Researcher: An arginine projecting from a helix stands out at this site on an acyl-CoA dehydrogenase from Actinomycetota.

The target sequence is: MTLTELQPEPVELLGAACSRATSLIGPDLAALVSARITATLSGVPSTLDGDGLDDRDRDCLALVDQMLIDVASVSDATVASAARHFDSGGLSDFVTATYVTEARIRLGIAADLLLGGMA

The starting nanobody, numbered sequentially along its chain, is: QVQLVESGGGLVQAGGSLRLSCAASGNISSVGVMGWYRQTPGSQRELVATIFDYKGKYAGNTNYVDSVKGRFTISGDNAKNTVYLQMSSLKPEDTAVYYCNLLSFTATRPGYYEYWGQGTQVTVSS

Here is the predicted structure of the unmutated complex.
């Protein structure tokens, strides 16, 4: 049985939260965050580093990487470097989208390992 | 929906060169990983090379299996949604069916969609 079959309401609500949170940061940045988290957590080949990114994307991904490693140790410099690319409230939108995306991806990995998948 | 079409395979003598192309069409996401895999009969597909695609710009990270480093180059043409594998100094052990692959990432679904081409044969004679 899939996780959606076992837990239809929690899965639906998480999907809605993910869609809403990612809509606040736009489709390109949301897709980039999703790709970085997927690569980090599942070992999918190829990550984008260096010259392929603009400054906003690079600074945002540096924050994502530190949040995945150890959020309690994220430096003020890393936060400031990402924050400068956002208007008021934009950093909190980004952080929220990052965490909801991570939760959804981790749940998918767990469902694949322990159940008949997510859906 | 995405379709991948490979071309450029064929028969070549050892030491020679070939260039494979993979043209992508359909609803292509702004974030993806395109790559080449190869397979010989009785074996699993082996990763050969990947290139990161962001906003149609293939000027990102490339990755290669050790056995092809220095001999193969992956590149992309942003205007044509096409990825190339330039193969040089070809060896008989490079003989395989080469498959184009795309991992496509979107904001609307966690994880990724995976697409495969039909494959193109490369045969390297000794």
């Amino acid at each position: 049985m899939t996780l959606t079959e076992l837990q239809p309401e929690p899965v639906e609500l998480l999907g809605a939260a993910c869609s809403r949170a990612t809509s606040l940061i736009g489709p390109d940045l949301a897709a980039l965050v999703s790709a970085r988290i997927t690569a980090t957590l599942s070992g999918v080949p190829s990550t984008l580093d260096g010259d392929g990114l603009d400054d906003r994307d690079r600074d945002c991904l540096a924050l994502v990487d530190q949040m995945l490693i150890d959020v309690a140790s994220v430096s003020d410099a890393t936060v400031a470097s990402a924050a400068r690319h956002f208007d008021s409230g934009g950093l909190s939108d980004f952080v929220t989208a990052t965490y909801v995306t991570e939760a959804r991806i981790r749940l998918g990995i767990a469902a694949d390992l322990l159940l008949g998948g997510m859906a | 929906q995405v379709q991948l079409v490979e071309s450029g395979g064929g028969l070549v003598q050892a030491g020679g060169s070939l260039r494979l192309s993979c043209a992508a069409s359909g609803n292509i996401s702004s974030v993806g990983v395109m790559g080449w895999y190869r397979q010989t009969p009785g074996s699993q597909r082996e990763l050969v090379a990947t290139i990161f695609d962001y906003k149609g710009k293939y000027a990102g990270n490339t990755n290669y299996v050790d056995s092809v480093k220095g001999r193969f180059t992956i590149s992309g043409d942003n205007a044509k949604n096409t990825v190339y594998l330039q193969m040089s100094s070809l060896k008989p052990e490079d003989t395989a069916v080469y498959y184009c692959n795309l991992l496509s990432f979107t904001a609307t679904r966690p994880g990724y969609y995976e697409y495969w081409g039909q494959g193109t044969q490369v045969t390297v004679s000794s």

Modeller: Every structure and binding outcome here is a computer prediction, not a measurement.

Researcher: Binder Thr106 grazes target Ala31 and Ser34, binder Arg109 grazes that serine, and binder Thr108 has no steady partner. Is binding impaired by Thr106Leu, Thr108Trp and Arg109Tyr in CDR3?

Modeller: Not at all; predicted binding is enhanced, and this becomes the working design. The leucine and tyrosine keep those light contacts, while the tryptophan brushes target Cys18, Ser19 and Arg104. Elsewhere, binder Lys55 gains a salt bridge to target Asp28. The loop may settle better, but no single replacement can take the credit.

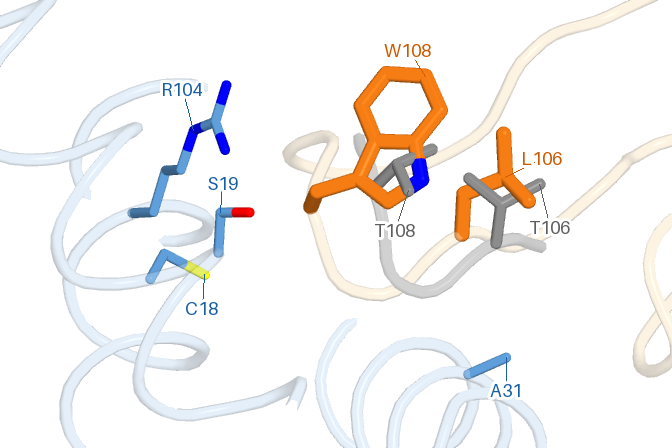
Thr108Trp and Thr106Leu, with old side chains gray, new ones orange, and target Cys18, Ser19, Ala31 and Arg104 blue. Only one of the repeated predictions is pictured each time, with dashes for its possible hydrogen bonds; a bond that most other predictions lack is treated as absent in the text.

Researcher: Binder Phe105 rests on target Ala35, Thr38 and Val44, and binder Ala107 on target Ala30. Is binding worse or better with Phe105Tyr, Leu106Glu and Ala107Pro?

Modeller: Far worse, by prediction, with no reliable bound arrangement. Added polarity or a stiffened loop could be responsible.

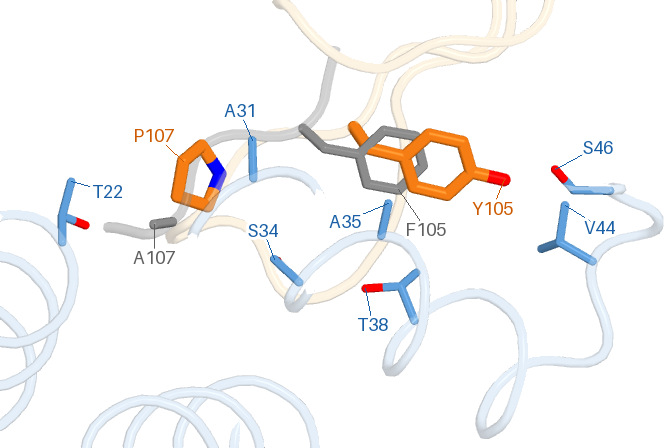
Ala107Pro and Phe105Tyr, with target residues including Ala31, Ala35, Thr38 and Val44.

Researcher: Binder Glu114, in CDR3, makes no lasting contact. Could you help me understand how Glu114Asp affects recognition?

Modeller: Predicted recognition improves, and the replacement joins the working design. The aspartate has no steady partner either, so direct contacts don't explain it. The effect may be indirect: binder Tyr109 now lies against target Gly15 and Cys18, and binder Leu47 against target Pro45, though some other contacts disappear.

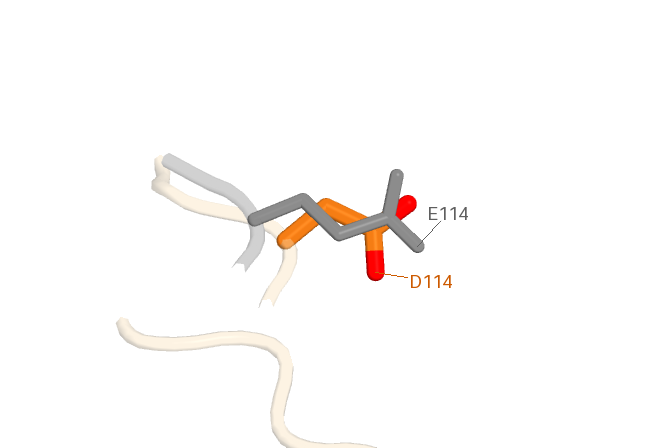
Glu114Asp, with no target residue near enough to draw.

Researcher: Binder Val31, in CDR1, nestles against target Ala31 and Leu32. Is Val31Pro likely to make the binder stickier?

Modeller: No, it is predicted to be far less sticky, and no convincing complex forms. Proline restricts the backbone and may bend the loop away from this hydrophobic patch.

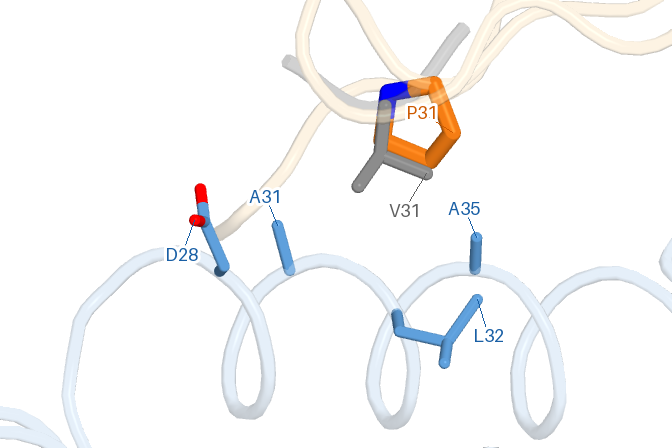
Val31Pro, with target Asp28, Ala31, Leu32 and Ala35.

Researcher: Binder Val33 meets target Ser46, binder Phe52 covers target Leu48 and Leu53, and binder Pro110 touches target Cys18, Thr101 and Arg104. Is binding impaired by Val33Ile, Phe52Ser and Pro110Gly?

Modeller: Yes, severely in the prediction, leaving the binder's placement uncertain. Losing both rings plausibly removes packing and loosens CDR3.

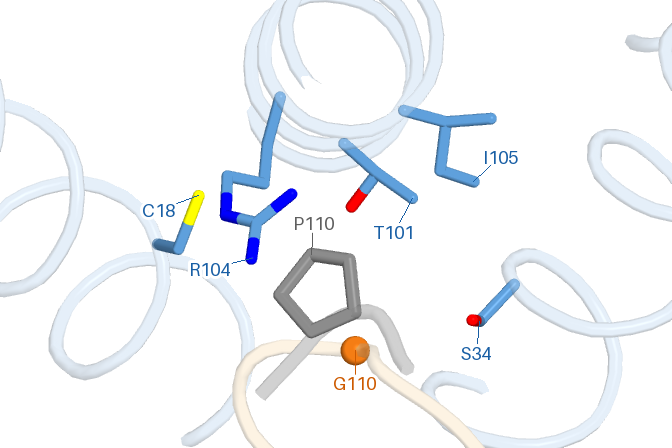
Pro110Gly laid onto the earlier design's pose, with target residues including Cys18, Thr101 and Arg104.

Researcher: Binder Tyr54 lies on target Leu32 and Leu53 and hydrogen-bonds to Asp57. Binder Lys55 pairs with target Asp28 near Arg56, and binder Gly111's backbone bonds to target Ser34. Is binding worse or better with Tyr54Trp, Lys55Arg and Gly111Gln?

Modeller: Computed binding is much worse, with no trustworthy pose. Tryptophan lacks tyrosine's hydroxyl, and each larger residue might crowd its surroundings, but their effects can't be separated.

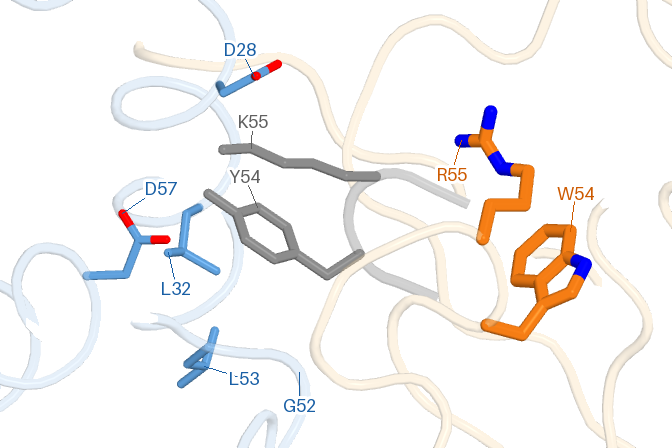
Tyr54Trp and Lys55Arg laid onto the earlier design's pose, with target Asp28, Leu32, Gly52, Leu53 and Asp57.

Researcher: Binder Tyr109 sits against target Gly15, Cys18 and Arg104, hydrogen-bonding to the arginine. I wonder what Tyr109Phe does to recognition.

Modeller: Modelled recognition suffers greatly, and no dependable complex emerges. Only the hydroxyl is removed, which suggests that its bond to target Arg104 matters and the ring alone is insufficient.

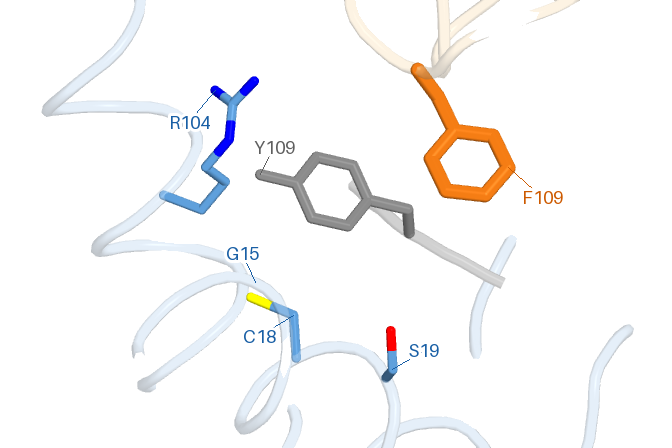
Tyr109Phe laid onto the earlier design's pose, with target Gly15, Cys18, Ser19 and Arg104.

Researcher: Is Val33Gly, at the CDR1 contact with target Ser46, likely to make the binder stickier?

Modeller: No, it is expected to be much less sticky, without a settled pose. Glycine probably leaves a gap against the target loop and adds flexibility.

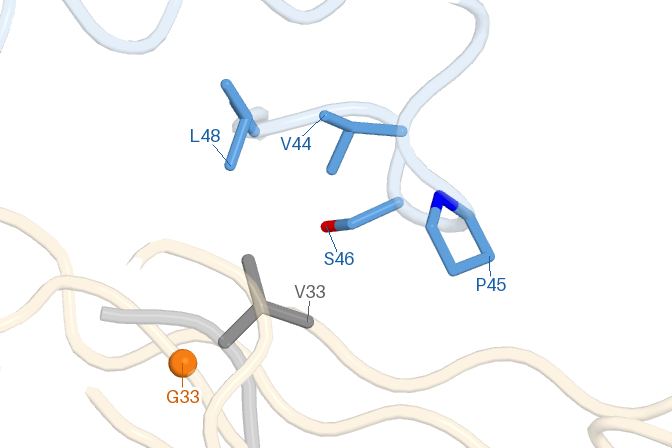
Val33Gly laid onto the earlier design's pose, with target Val44, Pro45, Ser46 and Leu48.

Researcher: Binder Leu103 touches target Val44. Is binding impaired by Leu103Ile together with Phe52Tyr, over the target leucines, and Lys55Arg, at the salt bridge?

Modeller: Yes, predicted binding falls sharply, and the new contacts are unclear. A hydroxyl may suit those leucines poorly, though either other replacement could be responsible.

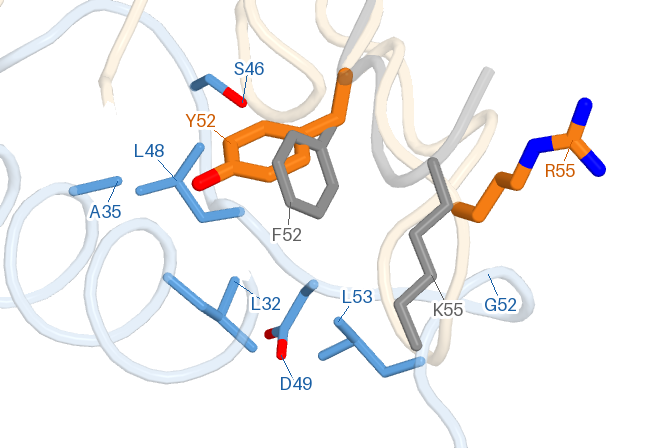
Phe52Tyr and Lys55Arg laid onto the earlier design's pose, with target residues including Leu32, Leu48 and Leu53.

Researcher: Binder Leu106 skims target Ala31, binder Trp108 skims target Ser19 and Thr22, and binder Tyr109 bonds to target Arg104. Is binding worse or better on reverting with Leu106Thr, Trp108Thr and Tyr109Arg?

Modeller: Far worse, as modelled. Binder Thr108 makes a backbone hydrogen bond to target Arg104, but binder Arg109 only brushes target Ser34 and Arg104. Lost aromatic packing and neighbouring positive charges may outweigh that bond.

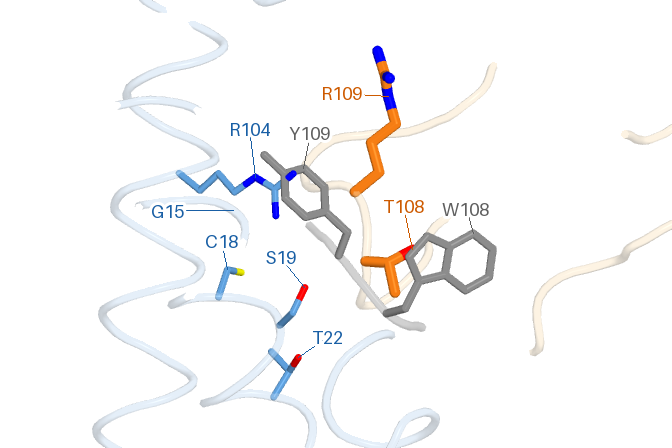
Tyr109Arg and Trp108Thr, with target Gly15, Cys18, Ser19, Thr22 and Arg104.

Researcher: Binder Tyr112, in CDR3, leans on target Thr38. Can you explain how Tyr112Asn affects recognition?

Modeller: Predicted recognition suffers badly, with no credible bound structure. Asparagine is probably too small and polar to replace the ring against the helix.

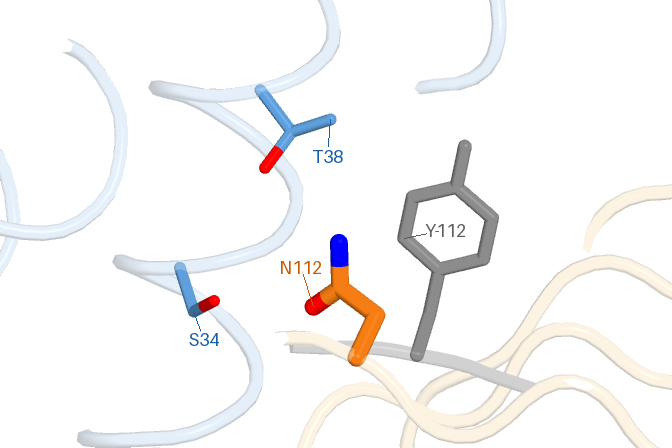
Tyr112Asn, with target Ser34 and Thr38.

Researcher: Binder Phe52, Leu103 and Leu106 meet the target's loop leucines, Val44 and, lightly, Ala31, respectively. Are Phe52Leu, Leu103Ala and Leu106Gln likely to make the binder stickier?

Modeller: No, this variant is computed to be far less sticky and can't be placed reliably. Together, the replacements presumably remove too much hydrophobic surface.

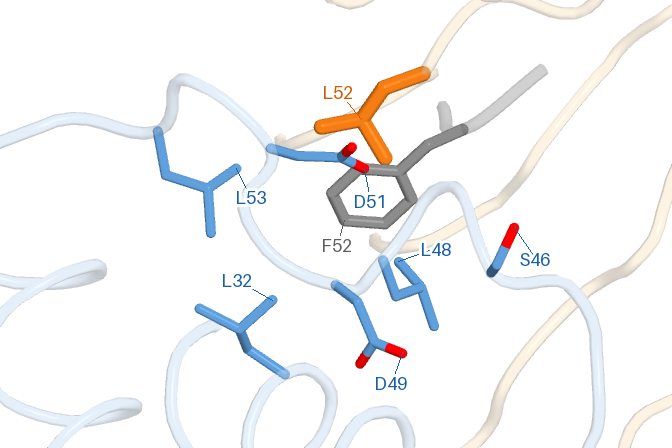
Phe52Leu, with target residues including Leu32, Leu48 and Leu53.

Researcher: Is binding impaired by Val33Glu, where the binder's valine meets target Ser46?

Modeller: Yes, heavily, according to the prediction, and no clear pose remains. Burying a charge is costly, and the glutamate and glycine variants together suggest a need for compact nonpolar packing.

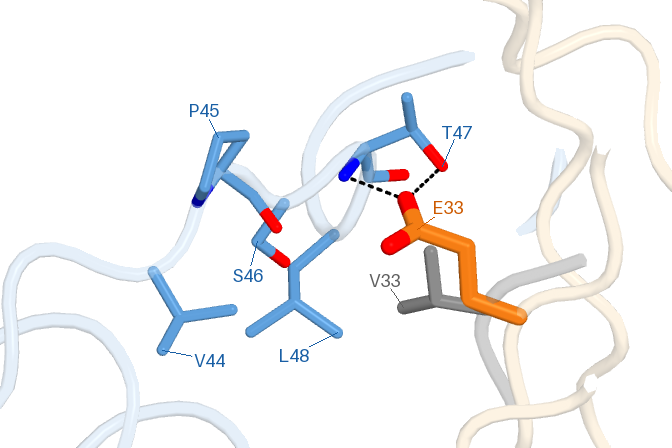
Val33Glu, with target Val44 through Leu48.

Researcher: Binder Pro110 sits against target Cys18, Thr101 and Arg104. I wonder how Pro110Phe affects recognition.

Modeller: Computed recognition suffers greatly. The binder shifts, and the phenylalanine lands on target Thr38, Leu41, Ser42, Ile105 and Ile109. Hydrogen bonds to target Asp28 and the Pro45 backbone disappear, so the bulky ring seems to gain packing at the wider interface's expense.

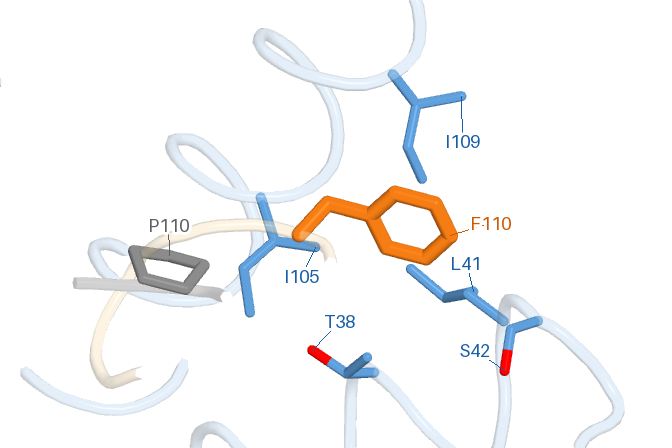
Pro110Phe, with the old binder laid onto the new pose, and target Thr38, Leu41, Ser42, Ile105 and Ile109.

Researcher: Binder Ala107 now touches target Pro27, while binder Tyr54 and Tyr109 bond to target Asp57 and Arg104, respectively. Is binding worse or better with Tyr54Leu, Ala107His and Tyr109Gln?

Modeller: Much worse, by prediction, with no well-defined complex. Losing both tyrosines plausibly costs packing and hydrogen bonds, though histidine could also crowd its site.

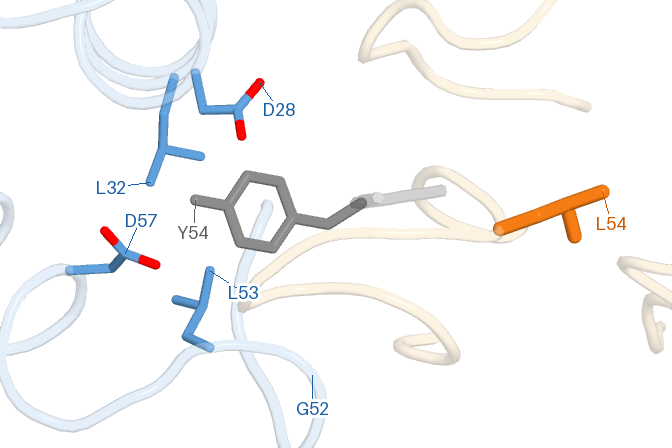
Tyr54Leu laid onto the earlier design's pose, with target residues including Leu32, Leu53 and Asp57.

Researcher: Which design comes out best?

Modeller: The working design carrying Thr106Leu, Thr108Trp, Arg109Tyr and Glu114Asp. Its predicted binding is far better than the starting nanobody's, with moderate confidence in the interface.

Its sequence is: QVQLVESGGGLVQAGGSLRLSCAASGNISSVGVMGWYRQTPGSQRELVATIFDYKGKYAGNTNYVDSVKGRFTISGDNAKNTVYLQMSSLKPEDTAVYYCNLLSFLAWYPGYYDYWGQGTQVTVSS

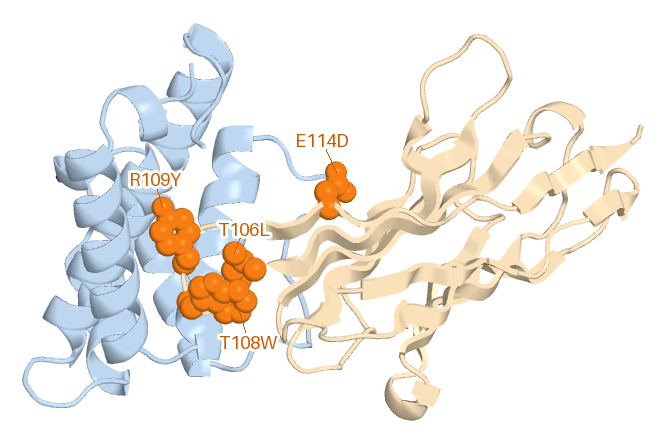
The final complex, with the target pale blue, the binder pale orange and the changed side chains as orange spheres.

Researcher: What does this target want from a binder?

Modeller: The predictions favor snug nonpolar packing supported by specific hydrogen bonds. Single replacements give the clearest evidence: the binder benefits from Tyr109 with its hydroxyl at target Arg104, a compact Pro110, an aromatic Tyr112 on target Thr38, and small hydrophobic Val31 and Val33. Binder Asp114 is favored too, apparently indirectly.

Combined replacements suggest, less firmly, keeping binder Phe52 and Tyr54 over the target leucines, binder Lys55 opposite target Asp28, and hydrophobic binder Leu103 and Phe105. On the binder, the predictions disfavor proline at 31, glycine or negative charge at 33, loss of the hydroxyl at 109, a bulky aromatic at 110 and a small polar side chain at 112.